# Reading an antibody interface one change at a time: a DUF4265 domain protein

The target is a DUF4265 domain-containing protein from Pontibacter, and the sequence shown may be one domain of it. DUF stands for "domain of unknown function". The binder is an antibody Fv, the paired variable domains of a heavy and a light chain.

Target sequence: MKKIIFKFWNDILDEDYVERVWAEPIDEEKGHYKIDNIPYFVTSYSDGDVVRVENEFEELVVKELIKPSGNTTINIIFFECANKQGVLDKLTSFGCEYEGMENFITGYYSVNVPEAVDYKPIYKLLNELELAEQLSFREA

Starting design: VH: QVQLVQSGAEVRKPGASVKVSCKASGDTSSGYIYSWVRQAPGQGLEWMGSIFPTFGAAAYAQKFQGRVTITADESTSTAYMELSSLRSEDTAIYYCARDDGLGFPFESWGKGTLVTVSS VL: DIQMTQSPSTLSASIGDRVTITCRASEGIRKYLAWYQQKPGKAPKLLIYKASSLQSGAPSRFSGSGSGTDFTLTISSLQPDDFATYYCQQDLRLPYTFGGGTKLEIK

Predicted starting complex, target first:
């Protein structure tokens, strides 16, 4: 298990950011690693994706997507009025996994929607809650 | 490589406050969490709280809520821990530690700061 | 909060012995478990991360295993430098929590 690094403009923070995730080596000669985390901020990458890295100053920096996992990453910000745990429990019942930013960003969650899970009822649920001003969400 | 350099030993009376510093040198890029972990004589490790300087947000163990304040100064790459209303049981070594974000271990530790509270 | 139960609290062993220390989480933490070694008067030092990955510079006689709730640290052939206290820690979510420690002593 190795750390791999995304360097990107973080549009949630309005700054350049470095995000670190765990990854399994798939083919070290080609620099291929499989992501083993739900990313918090970087967009266009998901848990289970195979990526190519390059060694930059002894850091493994992600350069391109090699093989998509088929998973979808959703970022959610729950507002104070939301039944946060009720929504998270429902996402788990659909087959999703999630990770939260804890007290560092209250109400911020990153959700993995596995390829095999039907995305439509999840989108419908989140869109209804967004229209009801209980949360904001994006597909990463 | 990062080095975490802590301020020197402190002696305090019960009821006083103490502020310990932790300066990071080397890799000071974004995305790191700084934590304070204490160890009383002959005891185990106890997490007190953490700060994620990028968000300016700190989190505290419930035991220390209301007595501990953790801050950071990004311009000097320094984290601070202030513990108030000191008691004799607060006598301990106070370590700062750094990780790469939630889900990562404490890869770097300061050498510790001994705080002695004499009753 | 995720409680970390570490056993034994004290372990006596001889040089050359195979040593196993266990750690149990009160709820599933997947592989988000670290092991630290601490010698008297020194800060803890990371040995194992992500349950089973050996930290750079740590001796190859150290290994970690487990996933979910049950984890082990193994020293395949105990050396004099290994007499220390060992802590497990979950790093999945706050509050970060440590096991109570295992003091490894010379028999």
């Amino acid at each position: 298990m190795k750390k791999i690094i995304f360097k990107f403009w973080n549009d949630i923070l309005d700054e350049d950011y470095v995000e670190r995730v765990w990854a399994e080596p798939i083919d070290e000669e080609k620099g291929h690693y499989k992501i083993d985390n739900i990313p918090y901020f970087v967009t266009s990458y998901s848990d289970g994706d195979v990526v190519r890295v390059e060694n930059e100053f002894e850091e493994l920096v992600v350069k391109e997507l090699i093989k998509p996992s088929g998973n979808t990453t959703i970022n959610i910000i729950f507002f104070e009025c939301a039944n946060k745990q009720g929504v998270l429990d429902k996402l788990t019942s659909f087959g999703c996994e999630y990770e939260g930013m804890e007290n560092f960003i209250t109400g911020y969650y990153s959700v993995n929607v596995p390829e095999a899970v039907d995305y439509k009822p999840i989108y419908k649920l989140l869109n209804e809650l967004e229209l009801a001003e209980q949360l904001s969400f994006r597909e990463a | 490589q990062v080095q975490l350099v802590q301020s020197g030993a402190e002696v305090r009376k019960p009821g006083a406050s103490v502020k310990v510093s932790c300066k990071a040198s080397g890799d000071t890029s974004s995305g790191y969490i700084y934590s304070w972990v204490r160890q009383a004589p002959g005891q185990g490790l106890e997490w007190m709280g953490s700060i994620f300087p990028t968000f300016g947000a700190a989190a505290y163990a419930q035991k220390f809520q209301g007595r501990v304040t953790i801050t950071a100064d990004e311009s000097t790459s320094t984290a601070y821990m202030e513990l108030s209303s000191l008691r004799s049981e607060d006598t301990a070594i106070y370590y700062c530690a750094r990780d790469d974000g939630l889900g990562f271990p404490f890869e770097s530790w300061g050498k510790g700061t001994l705080v002695t509270v004499s009753s | 909060d995720i409680q970390m139960t570490q056993s034994p609290s004290t372990l006596s062993a001889s040089i050359g012995d195979r040593v196993t220390i266990t750690c149990r989480a009160s709820e599933g933490i997947r592989k988000y478990l670290a092991w630290y070694q601490q010698k008297p008067g020194k800060a803890p030092k990371l040995l194992i991360y992500k349950a089973s990955s050996l930290q750079s510079g740590a001796p190859s006689r150290f290994s970690g295993s487990g996933s979910g709730t049950d984890f082990t640290l193994t020293i395949s052939s105990l050396q004099p430098d290994d007499f220390a206290t060992y802590y497990c820690q979950q790093d999945l979510r706050l509050p970060y929590t440590f096991g109570g420690g295992t003091k490894l002593e010379i028999k």

Every structure described here is a model, and each effect on binding comes from a computed score of the interface, never from an experiment. Whether any of these antibodies really binds is unknown.

Binder residues carry the prefix H: or L: for their chain, while target residues have no prefix. Numbering runs sequentially along each chain shown. Each mutant was compared with the baseline, meaning the best design so far, and its changes were kept only if it was predicted to improve on it.

The site mixes greasy and charged surface. The target offers a loop from M101 to I105, with F104 prominent, and strand residues including K3, Y17, R20, W22 and E99. In the starting model, H:F104 in the third heavy loop (CDR-H3) lay against K3, R20, V21 and W22. H:D100 and H:E107 paired with K3, and L:R30 paired with E99. Greasy residues from both chains surrounded the target's own F104.

1. The first mutant carried L:L94I, in the third light-chain loop. It was predicted to bind much more weakly than the baseline. L:L94 had packed against E102 and F104 of the target. With isoleucine there, the model did not settle on a reliable arrangement, so no replacement contacts could be read. The two side chains are equally greasy and equal in size, so the difference in branching is the likeliest reason, which would suggest a spot that is particular about shape.

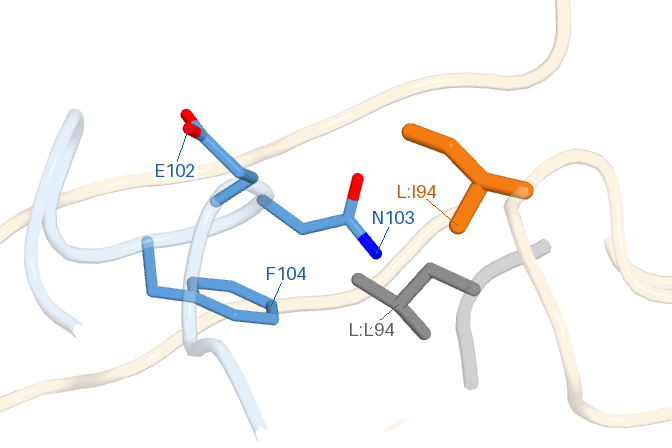
L:L94I beside target residues E102, N103 and F104, with the old side chain in gray, the new one in orange and the target in blue. Only one of the repeated predictions is pictured each time, with dashes for its possible hydrogen bonds; the description keeps to bonds found in a majority of the models.

2. The next mutant combined H:F104L in CDR-H3 with L:R30L in the first light loop. Binding was predicted to be greatly diminished. H:F104 had covered K3, R20, V21 and W22, and L:R30 had formed a salt bridge with E99. The model gave no trustworthy pose for the pair. Leucine cannot carry arginine's positive charge, so the bridge to E99 was presumably lost, but the mutant cannot say which change did more harm.

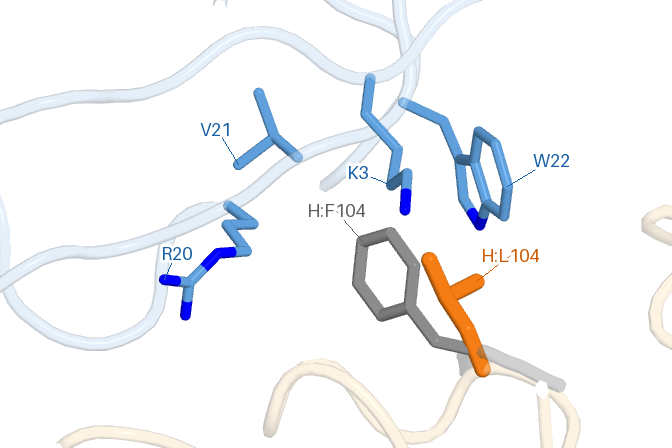
H:F104L near target residues K3, R20, V21 and W22, with the mutant laid onto the earlier design's pose.

3. H:F104V was then tried alone. This mutant, too, was predicted to bind far more weakly. The baseline phenylalanine spanned four target residues, K3, R20, V21 and W22. Valine is also greasy but much smaller, and it probably could not fill the same space. The model was again too uncertain to show what valine touched.

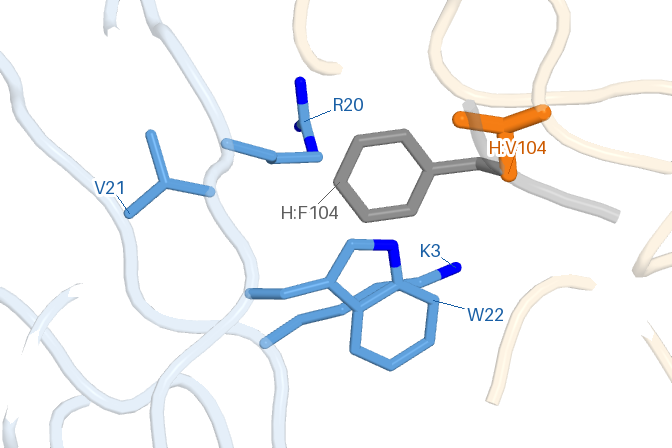
H:F104V near target residues K3, R20, V21 and W22.

4. Two CDR-H3 changes came together here, H:L102Q and H:P105Q. The mutant was predicted to lose a great deal of binding. In the baseline, H:L102 rested on M101, E102 and F104, while H:P105 sat against W22. Both changes put a polar side chain where a nonpolar one had faced mostly greasy target surface, a plausible cost. No dependable pose emerged, and the two effects cannot be separated.

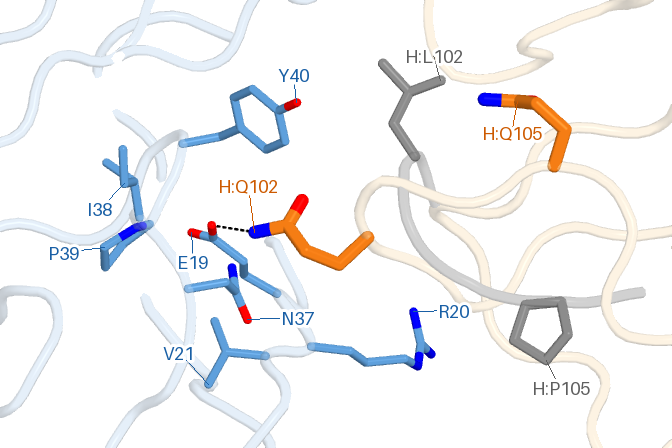
H:L102Q and H:P105Q, drawn with target residues E19, R20, V21, N37, I38, P39 and Y40.

5. This mutant joined H:Y32W in CDR-H1 to H:F52W in CDR-H2. The prediction was for much weaker binding. H:Y32 had both packed on R20 and hydrogen-bonded to it, and H:F52 had packed on M101 and F104. Tryptophan is larger than either original residue, so crowding is a reasonable suspicion at one or both positions. The model offered no firm pose to confirm it.

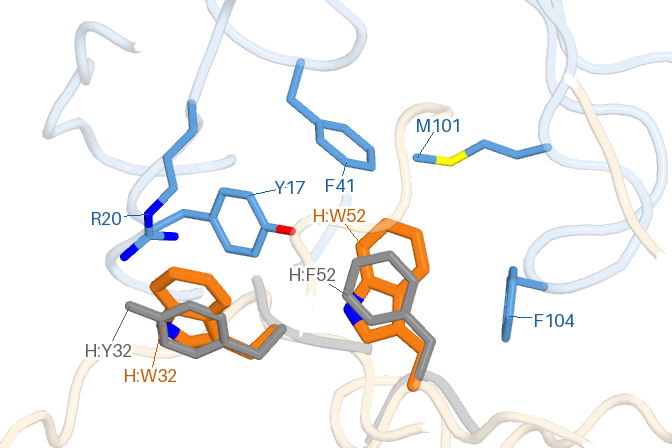
H:F52W and H:Y32W near target residues Y17, R20, F41, M101 and F104.

6. H:S29N in CDR-H1 and H:F52Y in CDR-H2 were made together. Predicted binding again dropped sharply. H:S29 had hydrogen-bonded to R20, and H:F52 had packed on M101 and F104. Tyrosine adds a polar hydroxyl to phenylalanine's ring, which may have been unwelcome near those greasy residues. With no reliable pose and two changes at once, that remains a guess.

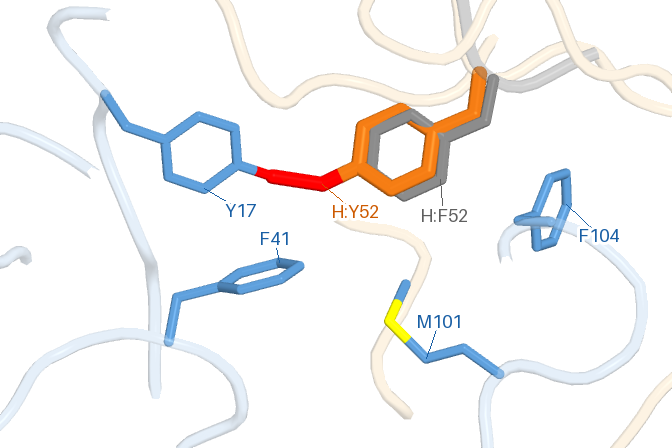
H:F52Y near target residues Y17, F41, M101 and F104.

7. H:F52L was tested by itself. It was predicted to bind more tightly, so leucine entered the baseline. The old phenylalanine touched M101 and F104, whereas the leucine kept only F104. Elsewhere, H:L102 lost its packing on F104, and H:E74 came close to E15, a pairing of like charges. The gain therefore did not come from a longer list of contacts. A smaller side chain that is still greasy may simply have fitted better beside F104.

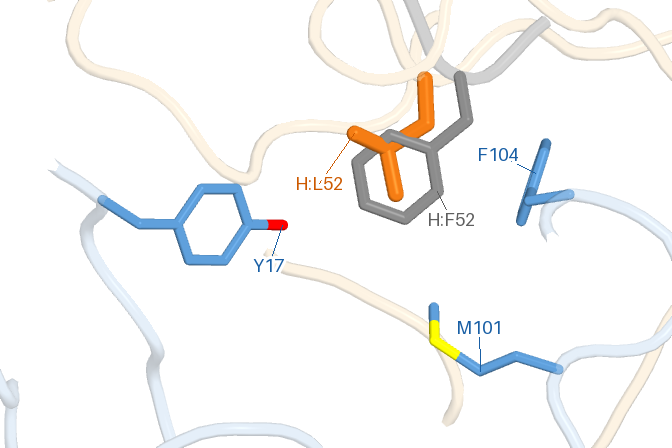
H:F52L near target residues Y17, M101 and F104.

8. L:L94E returned to the third light loop. The mutant was predicted to bind more weakly than the baseline. By now L:L94 packed on N103 and F104. The glutamate still touched N103 and its side chain hydrogen-bonded to the backbone of E102, but it no longer packed on F104. A new hydrogen bond evidently did not make up the difference. Glutamate is negatively charged and polar, a poor match for a phenylalanine and for a neighbor as acidic as E102.

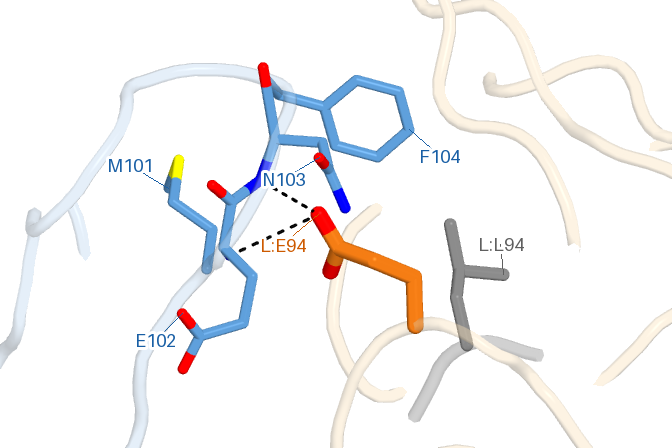
L:L94E near target residues M101, E102, N103 and F104.

9. H:S29L and H:L102P came as a pair. Binding was predicted to be much weaker. H:S29 gave up its hydrogen bond to R20, and the new leucine packed on V18 instead. At H:102, the original leucine made only slight contact with Y40, G100 and F104, while proline packed on Y40 and M101. So the mutant gained greasy contacts and still fared badly. Proline restricts the backbone, which could have disturbed CDR-H3, though either change might be to blame.

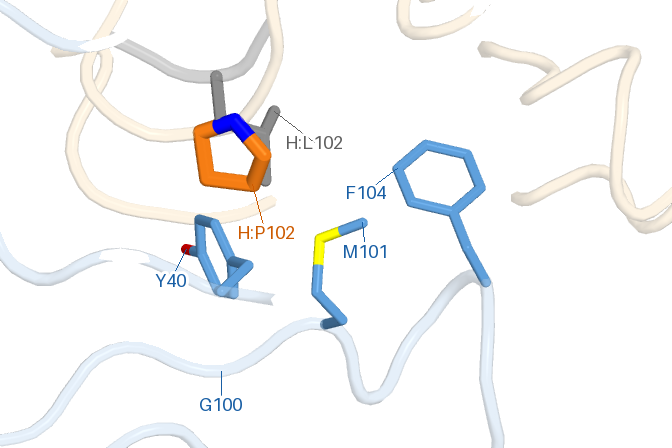
H:L102P near target residues Y40, G100, M101 and F104.

10. H:S30F changed a small CDR-H1 residue to a large aromatic one. It was predicted to diminish binding. H:S30 had packed on Y17, used its side chain to hydrogen-bond to the backbone of V18, and used its own backbone to hydrogen-bond to R20. The phenylalanine kept the backbone bond and packed on D16 and Y17, but it has no hydroxyl with which to reach V18. Losing that side-chain bond is the simplest explanation.

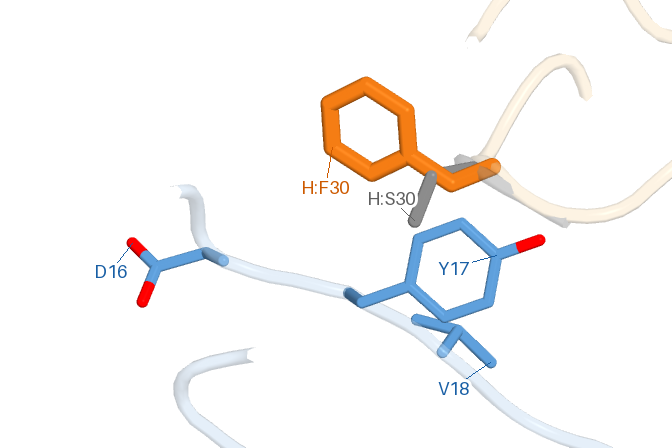
H:S30F near target residues D16, Y17 and V18.

11. H:S29G in CDR-H1 was combined with H:G103K in CDR-H3. Together they were predicted to boost binding, and both joined the baseline. Glycine has no side chain, so the hydrogen bond from H:S29 to R20 disappeared. H:K103 kept the earlier residue's backbone hydrogen bond to W22 and added a salt bridge and packing with E99. H:L102 also regained contact with M101 and F104. The lysine's positive charge beside an acidic residue is the likelier source of the gain, but the two changes were never tested apart.

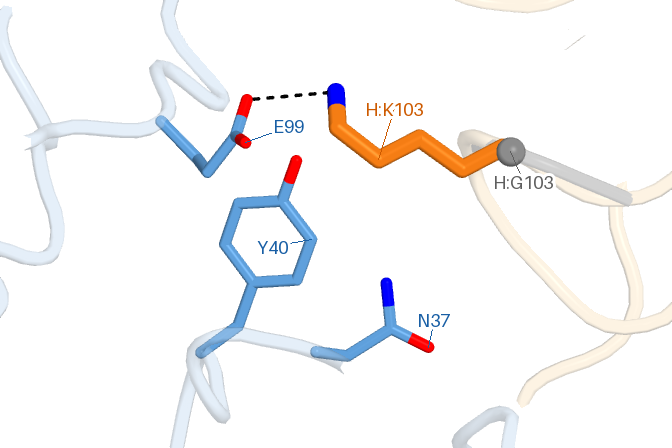
H:G103K near target residues N37, Y40 and E99.

12. H:Y32A and H:L102A trimmed two side chains at once. The mutant was predicted to bind far more weakly. H:Y32 had packed on and hydrogen-bonded to R20, while alanine there reached nothing steadily. H:L102 had packed on M101 and F104, and its alanine replacement only grazed Y40. Alanine is too small to replace either residue's contacts, which probably accounts for the drop, though not for each position's share of it.

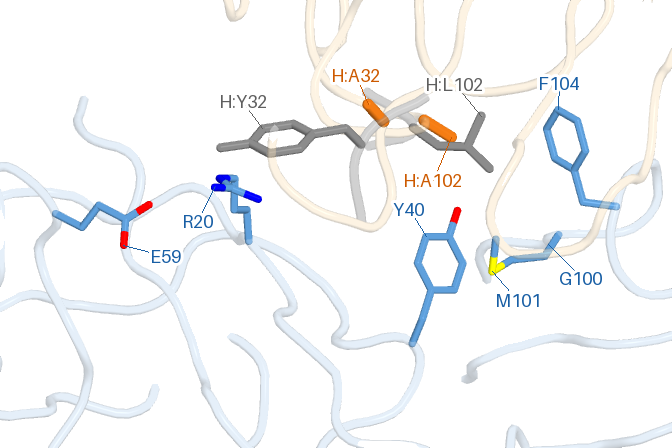
H:L102A and H:Y32A near target residues R20, Y40, E59, G100, M101 and F104.

13. H:F104M revisited the large CDR-H3 residue. Predicted binding was essentially unchanged, so the baseline kept its phenylalanine. Methionine packed on the same four target residues, K3, R20, V21 and W22. It is long, flexible and greasy, which may let it cover this patch where the shorter valine apparently could not. An aromatic ring, then, does not seem essential here.

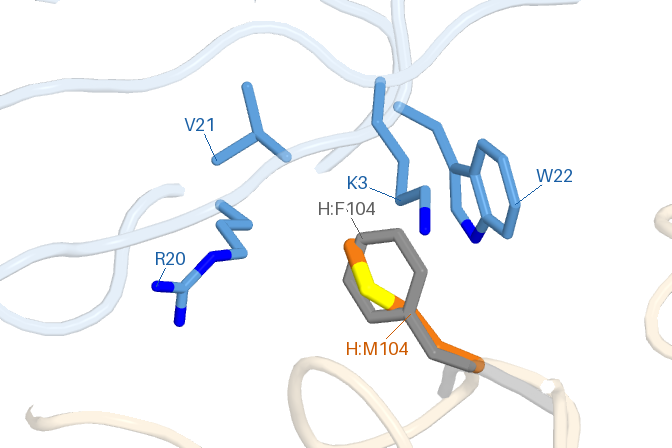
H:F104M near target residues K3, R20, V21 and W22.

14. H:K103Y was paired with L:Y32F in the first light loop. The mutant was predicted to bind much more weakly. H:K103 lost its salt bridge with E99. The tyrosine kept the backbone bond to W22, packed on N37, Y40 and E99, and hydrogen-bonded through its side chain to the backbone of I38. Meanwhile L:Y32 lost its hydroxyl and with it a hydrogen bond to N37. The missing charge pair and the missing hydroxyl are both credible causes, and the data do not divide them.

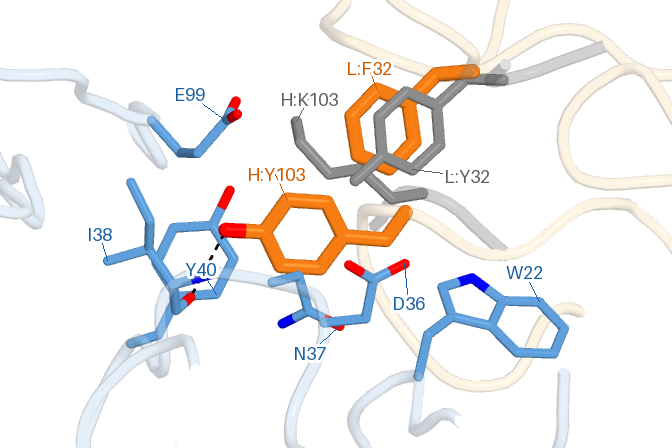
H:K103Y and L:Y32F near target residues W22, D36, N37, I38, Y40 and E99.

15. H:G31L in CDR-H1 accompanied H:P105L in CDR-H3. A large loss of binding was predicted. H:G31 had only brushed Y17, V18 and R20, whereas leucine packed on Y17 and F41. H:P105 had rested on W22, and its leucine replacement hardly met it. The antibody also shifted on the target, and H:S30 lost its bond to the backbone of V18. A bulky side chain in place of glycine may have forced that shift, but the pairing leaves this open.

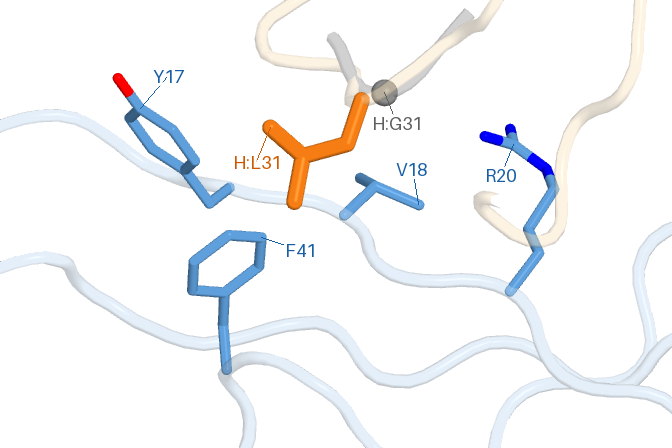
H:G31L near target residues Y17, V18, R20 and F41.

16. H:I51D in CDR-H2 was joined with H:L102F in CDR-H3. This mutant was predicted to bind far more weakly. H:I51 had lightly touched F104, and the aspartate touched nothing steadily. H:F102 kept the packing on M101 and F104 and added Y40, so lost contact at that position does not explain the result. A negative charge replacing a greasy residue near F104 is a plausible culprit, though the larger ring at H:102 cannot be cleared.

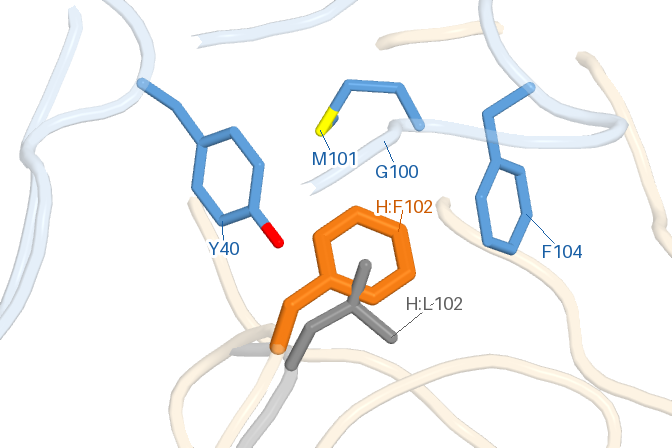
H:L102F near target residues Y40, G100, M101 and F104.

17. H:T54S in CDR-H2 and H:D99N in CDR-H3 were made together. The pair was predicted to bind more tightly, and both changes were kept. The serine still packed on Y17 but lost the threonine's contact with L13. Position H:99 had no steady target contact before or after. The listed contacts therefore do not explain the improvement. Removing a negative charge from a binder that faces several acidic target residues might have helped, but that is only a possibility.

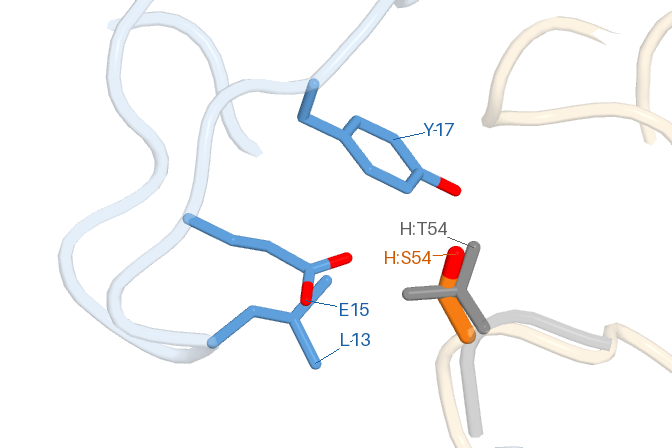
H:T54S near target residues L13, E15 and Y17.

The best design overall was this last mutant, which carries H:S29G, H:F52L, H:T54S, H:D99N and H:G103K. It was predicted to bind far more tightly than the starting antibody.

Final design: VH: QVQLVQSGAEVRKPGASVKVSCKASGDTGSGYIYSWVRQAPGQGLEWMGSILPSFGAAAYAQKFQGRVTITADESTSTAYMELSSLRSEDTAIYYCARNDGLKFPFESWGKGTLVTVSS VL: DIQMTQSPSTLSASIGDRVTITCRASEGIRKYLAWYQQKPGKAPKLLIYKASSLQSGAPSRFSGSGSGTDFTLTISSLQPDDFATYYCQQDLRLPYTFGGGTKLEIK

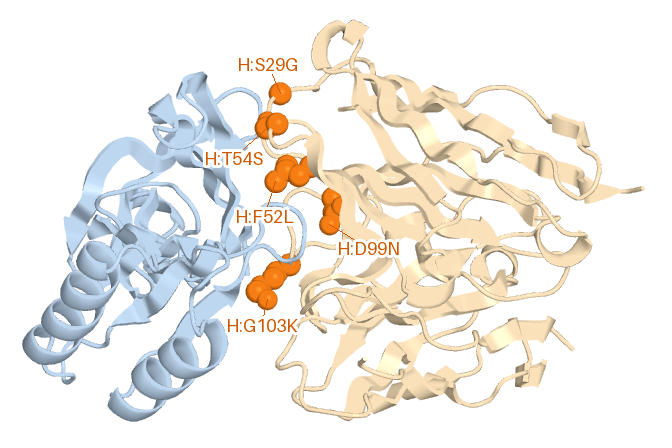
The whole final complex, with the target in pale blue, the binder in pale orange and the side chains that differ from the start as orange spheres.

## What this target wants from a binder

The predictions favor a long, greasy side chain at H:104, against K3, R20, V21 and W22. Phenylalanine and methionine scored alike, valine alone was much worse, and leucine failed only in company with the loss of L:R30. Around the target's F104, they favor leucine at H:52 and L:94. Phenylalanine was weaker at H:52, and isoleucine and glutamate were both weaker at L:94. Leucine also looks best at H:102, where glutamine, proline, alanine and phenylalanine all did badly, but each arrived with another change.

Charge matters at the edges. E99 appears to suit positive partners, L:R30 and H:K103, although neither was tested in isolation. K3 is paired with H:D100 and H:E107, which were never varied. In CDR-H1, a small serine at H:30 is favored for its bond to the backbone of V18. Tyrosine at H:32 is the safer choice beside R20, since tryptophan and alanine both appeared in poor mutants, again with partners.

What to avoid follows from this: short side chains at H:104, bulk at H:30, and polar or acidic groups facing F104. Proline at H:105, against W22, is also best left alone, with the caveat that its replacements were always paired. Two weak points remain in the final model, H:D27 near E59 and H:E74 near E15. Both set like charges close together, and neither was tested, which makes them sensible places to look next.